# Side-chain changes at an antibody interface with a Bacillales pullulanase

A lysine stands out among the many acidic residues of this site on pullulanase from Bacillales, on a strand where it has a leucine and a tyrosine for neighbours. The binder is an antibody Fv. All structures here are computed, so every effect on binding is a prediction and not a measurement.

Target, possibly a single domain of the enzyme: MLNFTSYTVDQIKDAFGILSGQRYEFMIDVEVEEDDELYTENGLYIRTLYLVDEEKTGILKYELIEKVTNRYIELELEEDELQAVESFCKEHVQDGAVK

Starting Fv: VH: QVQLVQSGAEVKKPGASVKVSCKGSGYIFVDSDLHWVRQAPGQRLEWIGEIRPGFGVTYYNQKFKGRVTLTVDISASTAYMELSSLRSEDTAVYYCARRKDGASKYGAFDVWGQGTLVTVSS VL: DVVMTQSPLSLPVTPGEPASISCRSSQSLSTKRKPNAVNWYLQKPGQSPQLLIYGISNRASGVPDRFSGSGSGTDFTLKISRVEAEDVGVYYCMQTLKFPYTFGQGTKVEIK

Predicted starting complex, target first:
């Protein structure tokens, strides 16, 4: 079970107009139970590339990162966890929009 | 459709540096991660590291840390691998490879460049 | 580093006969969150490696159904049910569970 504790979101600039849709980089701080394979004493965040496009909206890719060390964790979210991240991104994506 | 096209063969002396390019086409460059792998003559494939253009981050095999630098030029859809302080043991074919699209559970490389031979000799 | 060990290293086969290649890891690759972190590549003579099997058992696009993969834990197998002349080359397993990603030594399949 993922507990989302804080986040940042920034829109990725497409200065040359070569990308379809708008892409956002989310950094989502997450807590997990100590018996979870994802657990680390240093803490965990999810870096997510989120696409907003007329035909497709959703997660393009994500990474699990150990805080402090910035080590990439080669494990995966479960399907219900990934859906939770997608819902979180959808709810908060307007906070990254360039005004 | 999807292609990775690498720069041509290089001949270098020990102590020099080499920079290999890898141009992607037929896909959205920032959406996929690129990996670098080498193969010395008669030896197994060896993973060098990866660059994630969408996030602007790199991960290196510790064997090469301090000598290898991975970079990208997003506007040119081109990745670069620079290897410094070359030794004869660095003679190998260097490949770039794309990690399979999407939220991949497998880490598989579905598209490979044609390879770049780097020869290090006195 | 996780060491991947292939057997055999050289595999001469008669066309039409089956072939089997073993890949063993120095650590278990079975986890709850990434249970399928073994991939197979074929490098035909003079060519770059090409993806053959991903996630232990899934054939890549365009790969004939005579190729199959299986395994778990530390033991993984690639099988070719009926070897054809176009199947010659060097086969590599790769693990992607732990950094650095590592490959087996390769198994050279050739027609005898």
């Amino acid at each position: 079970m993922l507990n989302f504790t804080s986040y940042t979101v920034d829109q990725i600039k497409d200065a040359f107009g070569i990308l379809s849709g708008q892409r956002y980089e989310f950094m989502i701080d997450v807590e997990v139970e100590e018996d979870d394979e994802l657990y680390t004493e240093n803490g965990l965040y999810i870096r997510t590339l989120y696409l907003v496009d007329e035909e497709k909206t959703g997660i393009l890719k994500y990474e699990l990162i150990e805080k402090v060390t910035n080590r990439y964790i080669e494990l995966e979210l479960e399907e219900d966890e990934l859906q939770a991240v997608e819902s979180f991104c959808k709810e908060h994506v307007q906070d990254g929009a360039v005004k | 459709q999807v292609q990775l096209v690498q720069s041509g063969a290089e001949v270098k002396k020990p102590g020099a540096s080499v920079k290999v390019s890898c141009k992607g086409s037929g896909y959205i460059f920032v959406d996929s991660d690129l990996h670098w792998v080498r193969q010395a003559p008669g030896q197994r494939l060896e993973w060098i590291g990866e660059i994630r253009p969408g996030f602007g981050v790199t991960y290196y095999n510790q064997k090469f840390k301090g000598r290898v630098t991975l970079t990208v030029d997003i506007s040119a859809s081109t990745a670069y691998m620079e290897l410094s302080s070359l030794r004869s043991e660095d003679t190998a074919v260097y490949y770039c490879a794309r990690r399979k699209d999407g939220a991949s559970k497998y880490g598989a490389f579905d598209v490979w460049g044609q390879g770049t031979l780097v020869t290090v000799s006195s | 580093d996780v060491v991947m060990t292939q057997s055999p290293l050289s595999l001469p086969v008669t066309p039409g006969e089956p072939a089997s290649i073993s890949c063993r890891s120095s650590q278990s690759l079975s986890t709850k969150r990434k249970p399928n972190a073994v991939n197979w590549y074929l490098q035909k003579p003079g060519q770059s490696p090409q993806l053959l099997i991903y996630g232990i058992s899934n054939r890549a696009s365009g790969v004939p159904d005579r190729f199959s993969g299986s395994g778990s834990g530390t033991d993984f197998t690639l099988k070719i049910s009926r070897v054809e002349a176009e199947d010659v080359g060097v086969y590599y397993c790769m693990q992607t569970l732990k950094f650095p990603y590592t490959f087996g030594q390769g198994t050279k399949v050739e027609i005898k």

Numbering is sequential along each chain. Binder residues are marked heavy-chain or light-chain, and all others belong to the target.

The lysine is K61. In the starting model, the heavy chain covers it and the nearby strand residues R23, R47, L49 and E63, while the light chain meets acidic loops around D36 and E76. Each step is built on and compared with the working design, the best variant up to that point.

## The acidic loops and the edges of the strands

Step 1 makes the light-chain change K32R in CDR-L1, where the lysine rests against target E37 and shares a backbone hydrogen bond with it. The change is predicted to be harmless but no improvement, and it is not kept. Arginine retains the hydrogen bond and forms salt bridges with D36 and E78. Either positive side chain may serve this acidic surface about equally well.

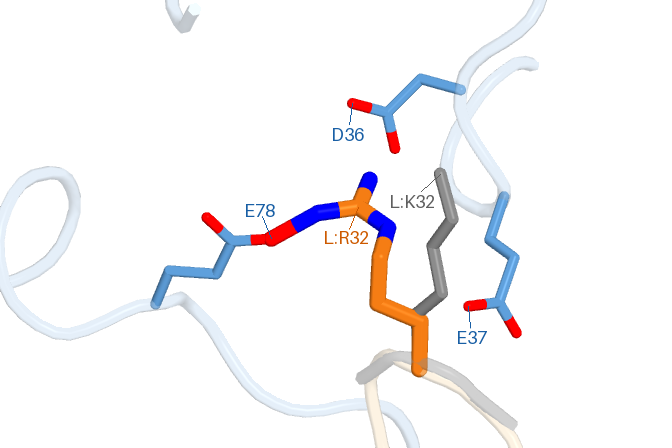
Light-chain K32R near target D36, E37 and E78, with the old side chain in gray, the new one in orange and target residues in blue. These views use one predicted model apiece and draw its polar contacts as dashes; the text counts only contacts that most of the models share.

Step 2 combines heavy-chain V30I in CDR-H1 with heavy-chain A103P in CDR-H3. The valine lies against target L19, and the alanine only grazes Y62. The pair comes out ahead in the prediction and enters the working design. Isoleucine now packs against R23, while proline settles on I59 and L82. Added nonpolar contact and a stiffer loop are plausible reasons, though this step cannot apportion the credit.

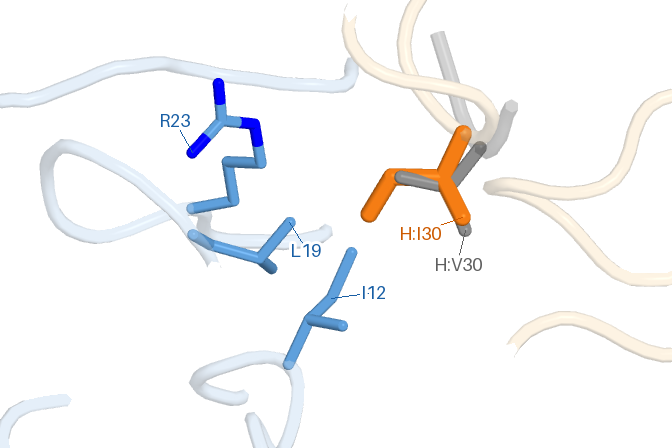
Heavy-chain V30I with target I12, L19 and R23.

Step 3 introduces heavy-chain I28T in CDR-H1, replacing an isoleucine that contacts target S20 and R23. The variant is expected to be a weaker binder and is set aside. Threonine only brushes L19 and R23, and heavy-chain P103 loses its contact with I59. A polar hydroxyl may suit this spot poorly, but the cause is uncertain.

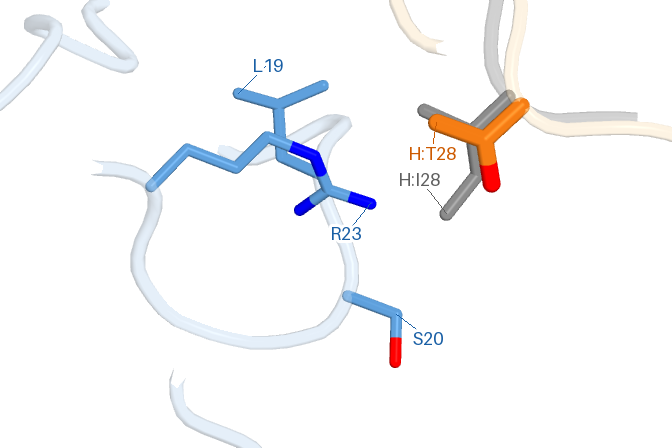
Heavy-chain I28T with target L19, S20 and R23.

In step 4, heavy-chain S104V replaces a CDR-H3 serine that has no lasting contact with the target. This is predicted to stabilize the complex and is carried forward. Valine itself just reaches L82, but heavy-chain S32 and P53 gain backbone hydrogen bonds to target K61, and light-chain R33 gains contact with E78. The benefit may therefore be indirect, arising from how the loops sit.

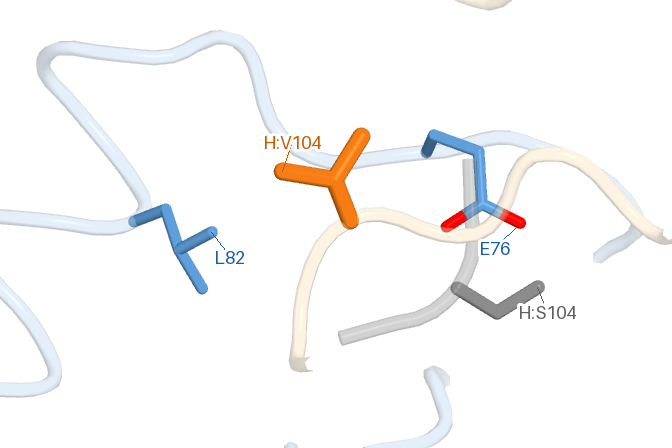
Heavy-chain S104V with target E76 and L82.

## The strand face under CDR-H1 and CDR-H2

Step 5 reverses a CDR-H1 charge with heavy-chain D31K. The aspartate forms a salt bridge with target R23 and lies against L60. The reversal is predicted to destabilize the complex severely and is dropped. The Fv shifts, leaving the new lysine in marginal contact with K61. A positive side chain is probably unwelcome near these two basic target residues.

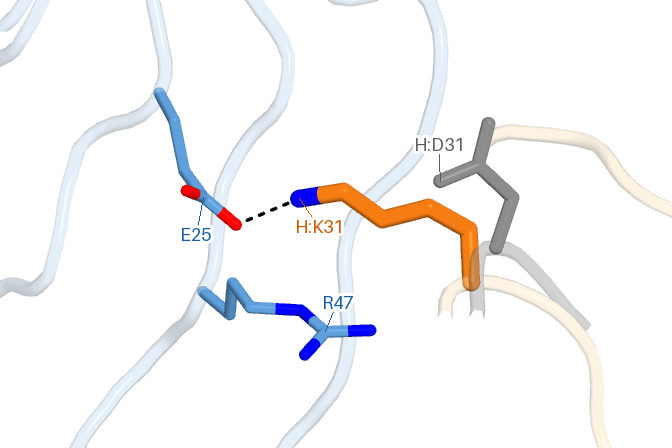
Heavy-chain D31K with target E25 and R47, the old binder superimposed on the new pose.

Step 6 makes heavy-chain V57Y in CDR-H2, where valine lightly touches target R47 and E63. The variant comes out far behind in the prediction, so valine stays. Tyrosine packs against R47, but both hydrogen bonds gained in step 4 disappear, and heavy-chain D33 comes close to the like-charged E63. Accommodating the ring seems to unsettle neighbouring contacts.

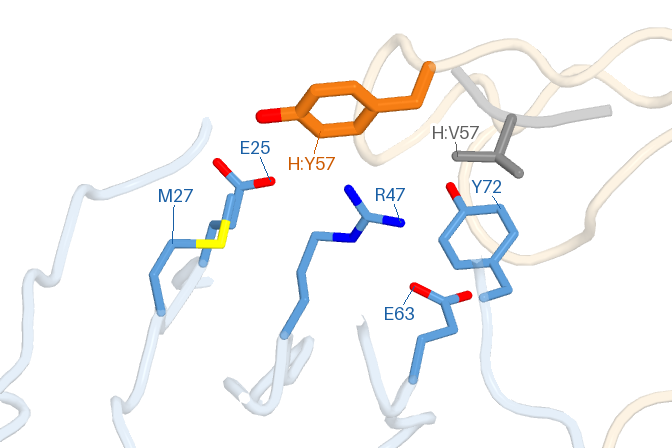
Heavy-chain V57Y with target E25, M27, R47, E63 and Y72.

Step 7 pairs heavy-chain I28V with heavy-chain R52Y. The isoleucine contacts target L19, S20 and R23, and the CDR-H2 arginine forms a salt bridge with E63. Together the changes are predicted to be very harmful, and neither is kept. Valine only skims L19 and R23, while tyrosine lies against K61, which loses three backbone hydrogen bonds with the heavy chain. The missing salt bridge is a likely contributor, although its effect is not isolated.

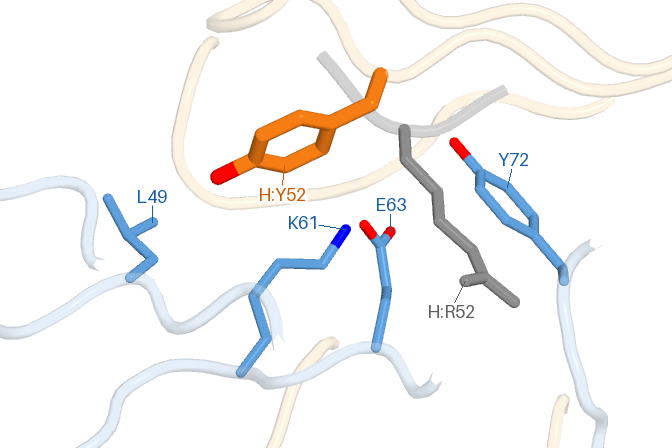
Heavy-chain R52Y with target L49, K61, E63 and Y72.

## The helix and the adjoining strands

Step 8 places tryptophan in CDR-H3 through heavy-chain P103W, where proline rests on target I59 and the helix residue L82. This variant is expected to be a much weaker binder and is discarded. The pose shifts, tryptophan finds no stable partner, and heavy-chain D31 loses its salt bridge with R23. The patch may need proline's compact ring or the loop shape it imposes.

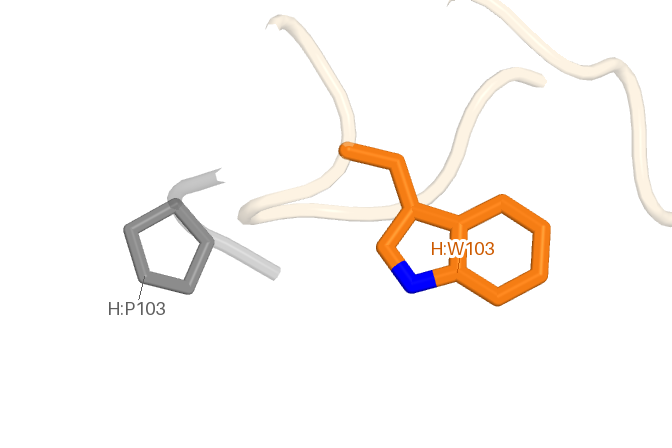
Heavy-chain P103W, with the old binder superimposed on the new pose.

Step 9 makes light-chain R33T. This CDR-L1 arginine forms salt bridges with target D36 and the helix residue E81, contacts L38, L75 and E78, and hydrogen-bonds to the E76 backbone. In the prediction the variant falls far behind, and arginine is retained. The model cannot place this Fv reliably, so no new contacts can be assigned. Threonine presumably lacks the reach and charge to link the two acidic segments.

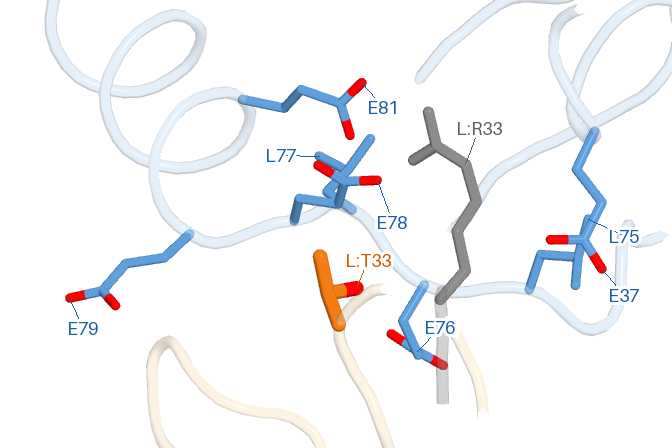
Light-chain R33T, superimposed on the earlier design's pose, with target residues including E37, L75, E76 and E81.

Step 10 introduces heavy-chain F55T in CDR-H2. Phenylalanine spans target R47, T48, L49, K61, Y62 and E63, with a backbone hydrogen bond to R47. The change is predicted to destabilize the complex greatly and is not adopted. Threonine contacts only R47. A small polar side chain apparently cannot cover the surface formed by L49 and the aliphatic stems of its charged neighbours.

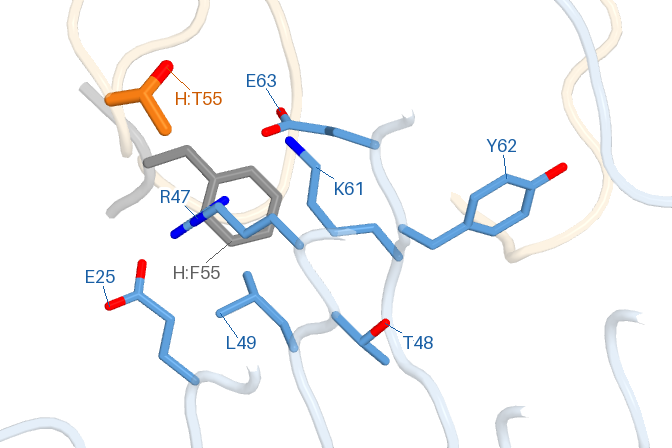
Heavy-chain F55T with target residues including R47, L49, K61 and E63.

In step 11, heavy-chain P103A restores the starting alanine in place of the proline on target I59 and L82. The reversion is predicted to be very harmful, so proline remains. Alanine makes no persistent contact, and heavy-chain S32 and P53 lose their hydrogen bonds to K61. This single change shows that proline matters in the working design, probably through both packing and backbone restraint.

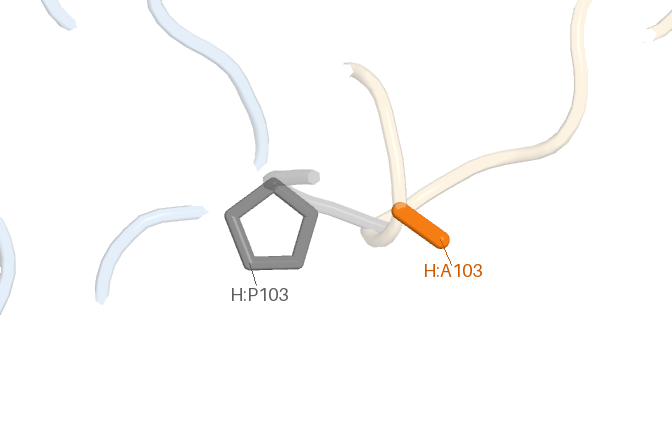
Heavy-chain P103A, with the old binder superimposed on the new pose.

Step 12 combines heavy-chain G54E and F55G. The original glycine grazes target E25, while the phenylalanine covers R47 to L49 and K61 to E63. A much weaker binder is expected, and both changes are dropped. Glutamate forms salt bridges with R47 and K61, but the new glycine holds no steady contact. The ion pairs seem unable to replace the ring's packing, although either change could contribute to the loss.

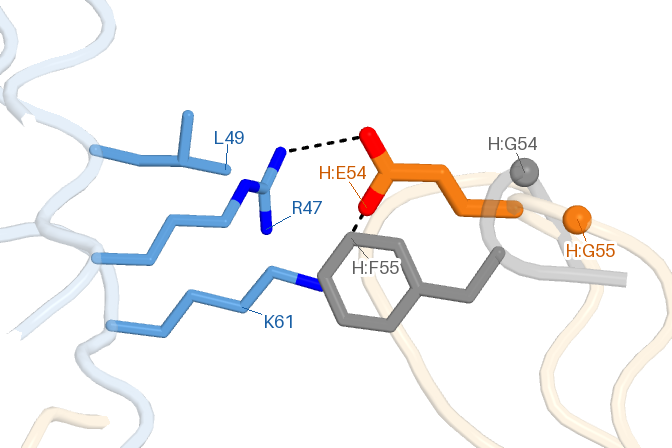
Heavy-chain G54E and F55G with target R47, L49 and K61, the old binder superimposed on the new pose.

## The surroundings of K61 and the flanking loops

Step 13 reverses a CDR-H3 charge with heavy-chain R99E, where arginine makes glancing contact with target L60 and K61. The change is predicted to be helpful and joins the working design. Glutamate has no steady target partner. Light-chain K34 gains a hydrogen bond to the E74 backbone, while some CDR-H1 contacts with L60 and K61 lapse. The contacts do not readily explain the gain, but relief of repulsion near K61 is one possibility.

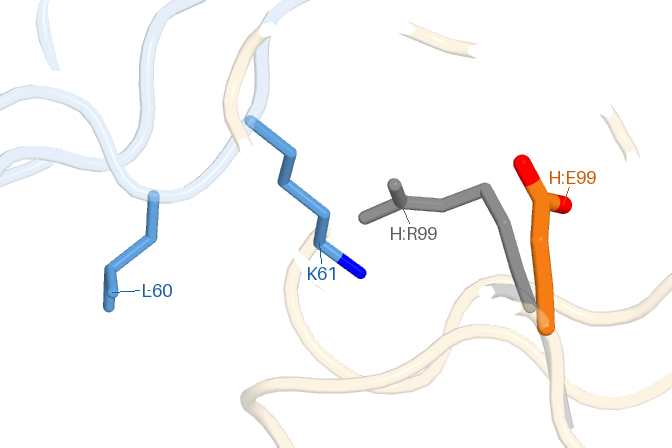
Heavy-chain R99E with target L60 and K61.

Step 14, heavy-chain F55Y, adds a hydroxyl to the ring lying across target L49, K61 and their neighbours. The variant comes out far behind in the prediction and is set aside. Tyrosine contacts E25 and R47 in place of the broader patch. Burying the hydroxyl may be costly enough to displace the ring.

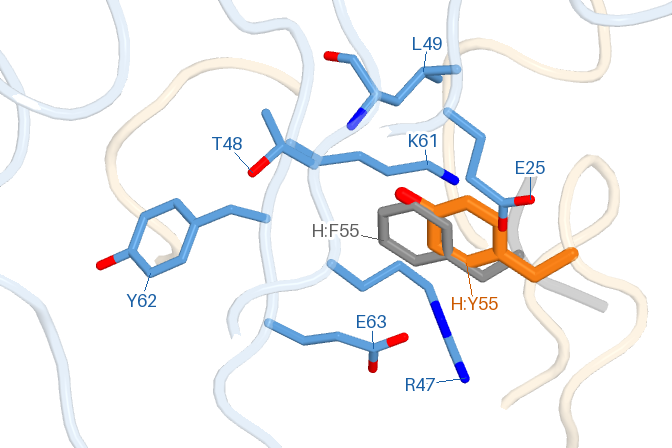
Heavy-chain F55Y with target residues including E25, R47, L49 and K61.

Step 15 makes heavy-chain I28F, where isoleucine now rests against target R23 alone. Predicted binding is essentially unchanged, and the working design keeps isoleucine. Phenylalanine lies against I18, L19 and S20 instead, which suggests an exchange of one peripheral contact for another of similar value.

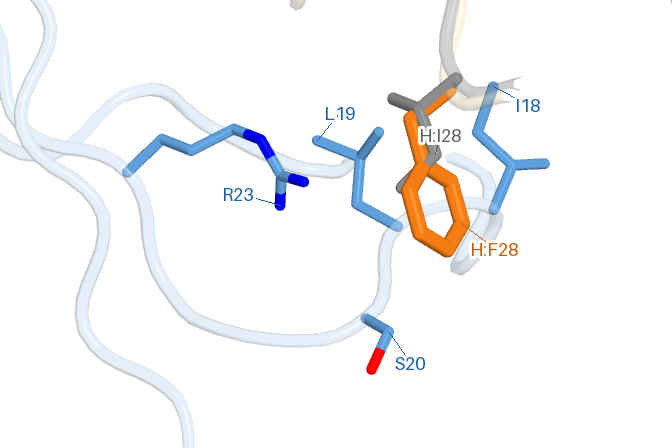
Heavy-chain I28F with target I18, L19, S20 and R23.

In step 16, heavy-chain F55K substitutes a flexible, charged side chain for the ring covering target R47 to L49 and K61 to E63. This is predicted to destabilize the complex strongly and is not kept. Lysine only brushes E25 and M27, and heavy-chain R52 and Y59 lose their hydrogen bonds to target Y72 and E63, respectively. Lost packing is the likely cause, perhaps compounded by repulsion from R47 and K61.

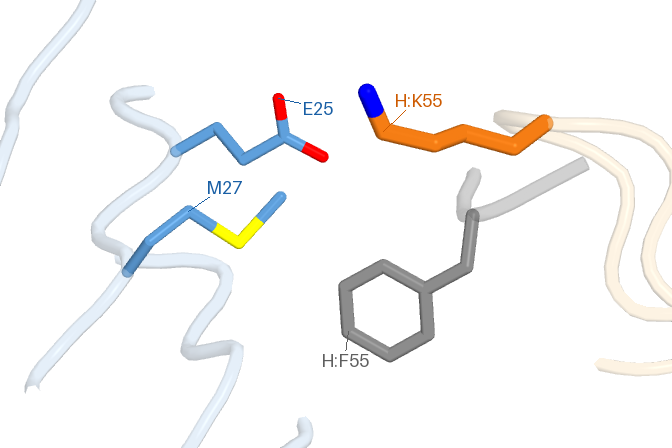
Heavy-chain F55K with target E25 and M27, the old binder superimposed on the new pose.

Step 17, heavy-chain I28A, shortens the side chain that contacts target R23. The variant comes out about level in the prediction, leaving the working design as it is. Alanine scarcely reaches L19 and R23, so bulk here appears dispensable. The setback with threonine in step 3 may reflect its polarity or the different working design at that stage.

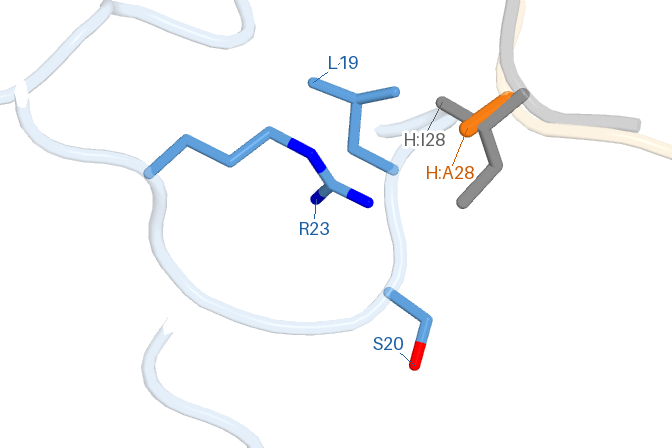
Heavy-chain I28A with target L19, S20 and R23.

Step 18 makes light-chain R33N, replacing the arginine that pairs with target D36 and E81 and lies against E37, L38, L75 and E78. The change is predicted to be very harmful and is not adopted. Asparagine contacts L75 and makes a backbone hydrogen bond with E76, but both salt bridges are gone. As with threonine, a short neutral side chain seems inadequate here.

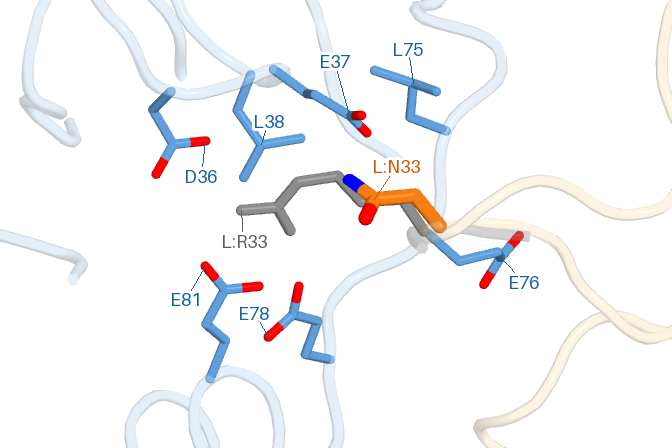
Light-chain R33N with target residues including D36, L75, E76 and E81.

## The interface as a whole

The best design is the one from step 13, which carries heavy-chain V30I, R99E, A103P and S104V with an unchanged light chain. It is expected to be a much stronger binder than the starting Fv, and its interface is modelled with confidence.

Final Fv: VH: QVQLVQSGAEVKKPGASVKVSCKGSGYIFIDSDLHWVRQAPGQRLEWIGEIRPGFGVTYYNQKFKGRVTLTVDISASTAYMELSSLRSEDTAVYYCAREKDGPVKYGAFDVWGQGTLVTVSS VL: DVVMTQSPLSLPVTPGEPASISCRSSQSLSTKRKPNAVNWYLQKPGQSPQLLIYGISNRASGVPDRFSGSGSGTDFTLKISRVEAEDVGVYYCMQTLKFPYTFGQGTKVEIK

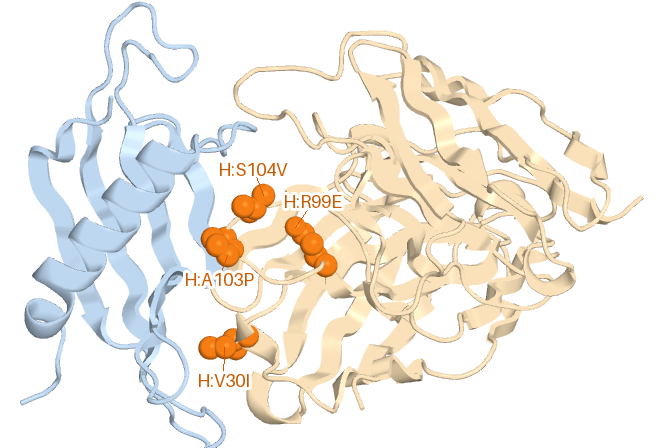
The whole final complex, with the target in pale blue, the binder in pale orange and side chains that differ from the start as orange spheres.

The predictions favor three anchors. Heavy-chain F55 lays a nonpolar aromatic ring across the strands at target L49 and K61. Heavy-chain P103 fits a compact, rigid ring against I59 and L82. Light-chain R33 supplies a long, positive side chain between D36 and E81.

Around these anchors, the favored design matches charge locally, even though the site is acidic overall. Heavy-chain D31 pairs with target R23, heavy-chain D33 with K61 and heavy-chain R52 with E63, although only the first pairing is tested by a single change. In CDR-H3, heavy-chain E99 and V104 are preferred to arginine and serine despite little direct contact. Heavy-chain position 28 accepts nonpolar side chains from alanine to phenylalanine.

On the heavy chain, the predictions disfavor positive charge at 31 or 99, tyrosine at 57, alanine or tryptophan at 103, and polar or charged replacements at 55, even tyrosine. On the light chain, they disfavor short neutral residues at 33. Extra salt bridges bring no assured gain, so the models favor preserving the anchors before adding contacts around them.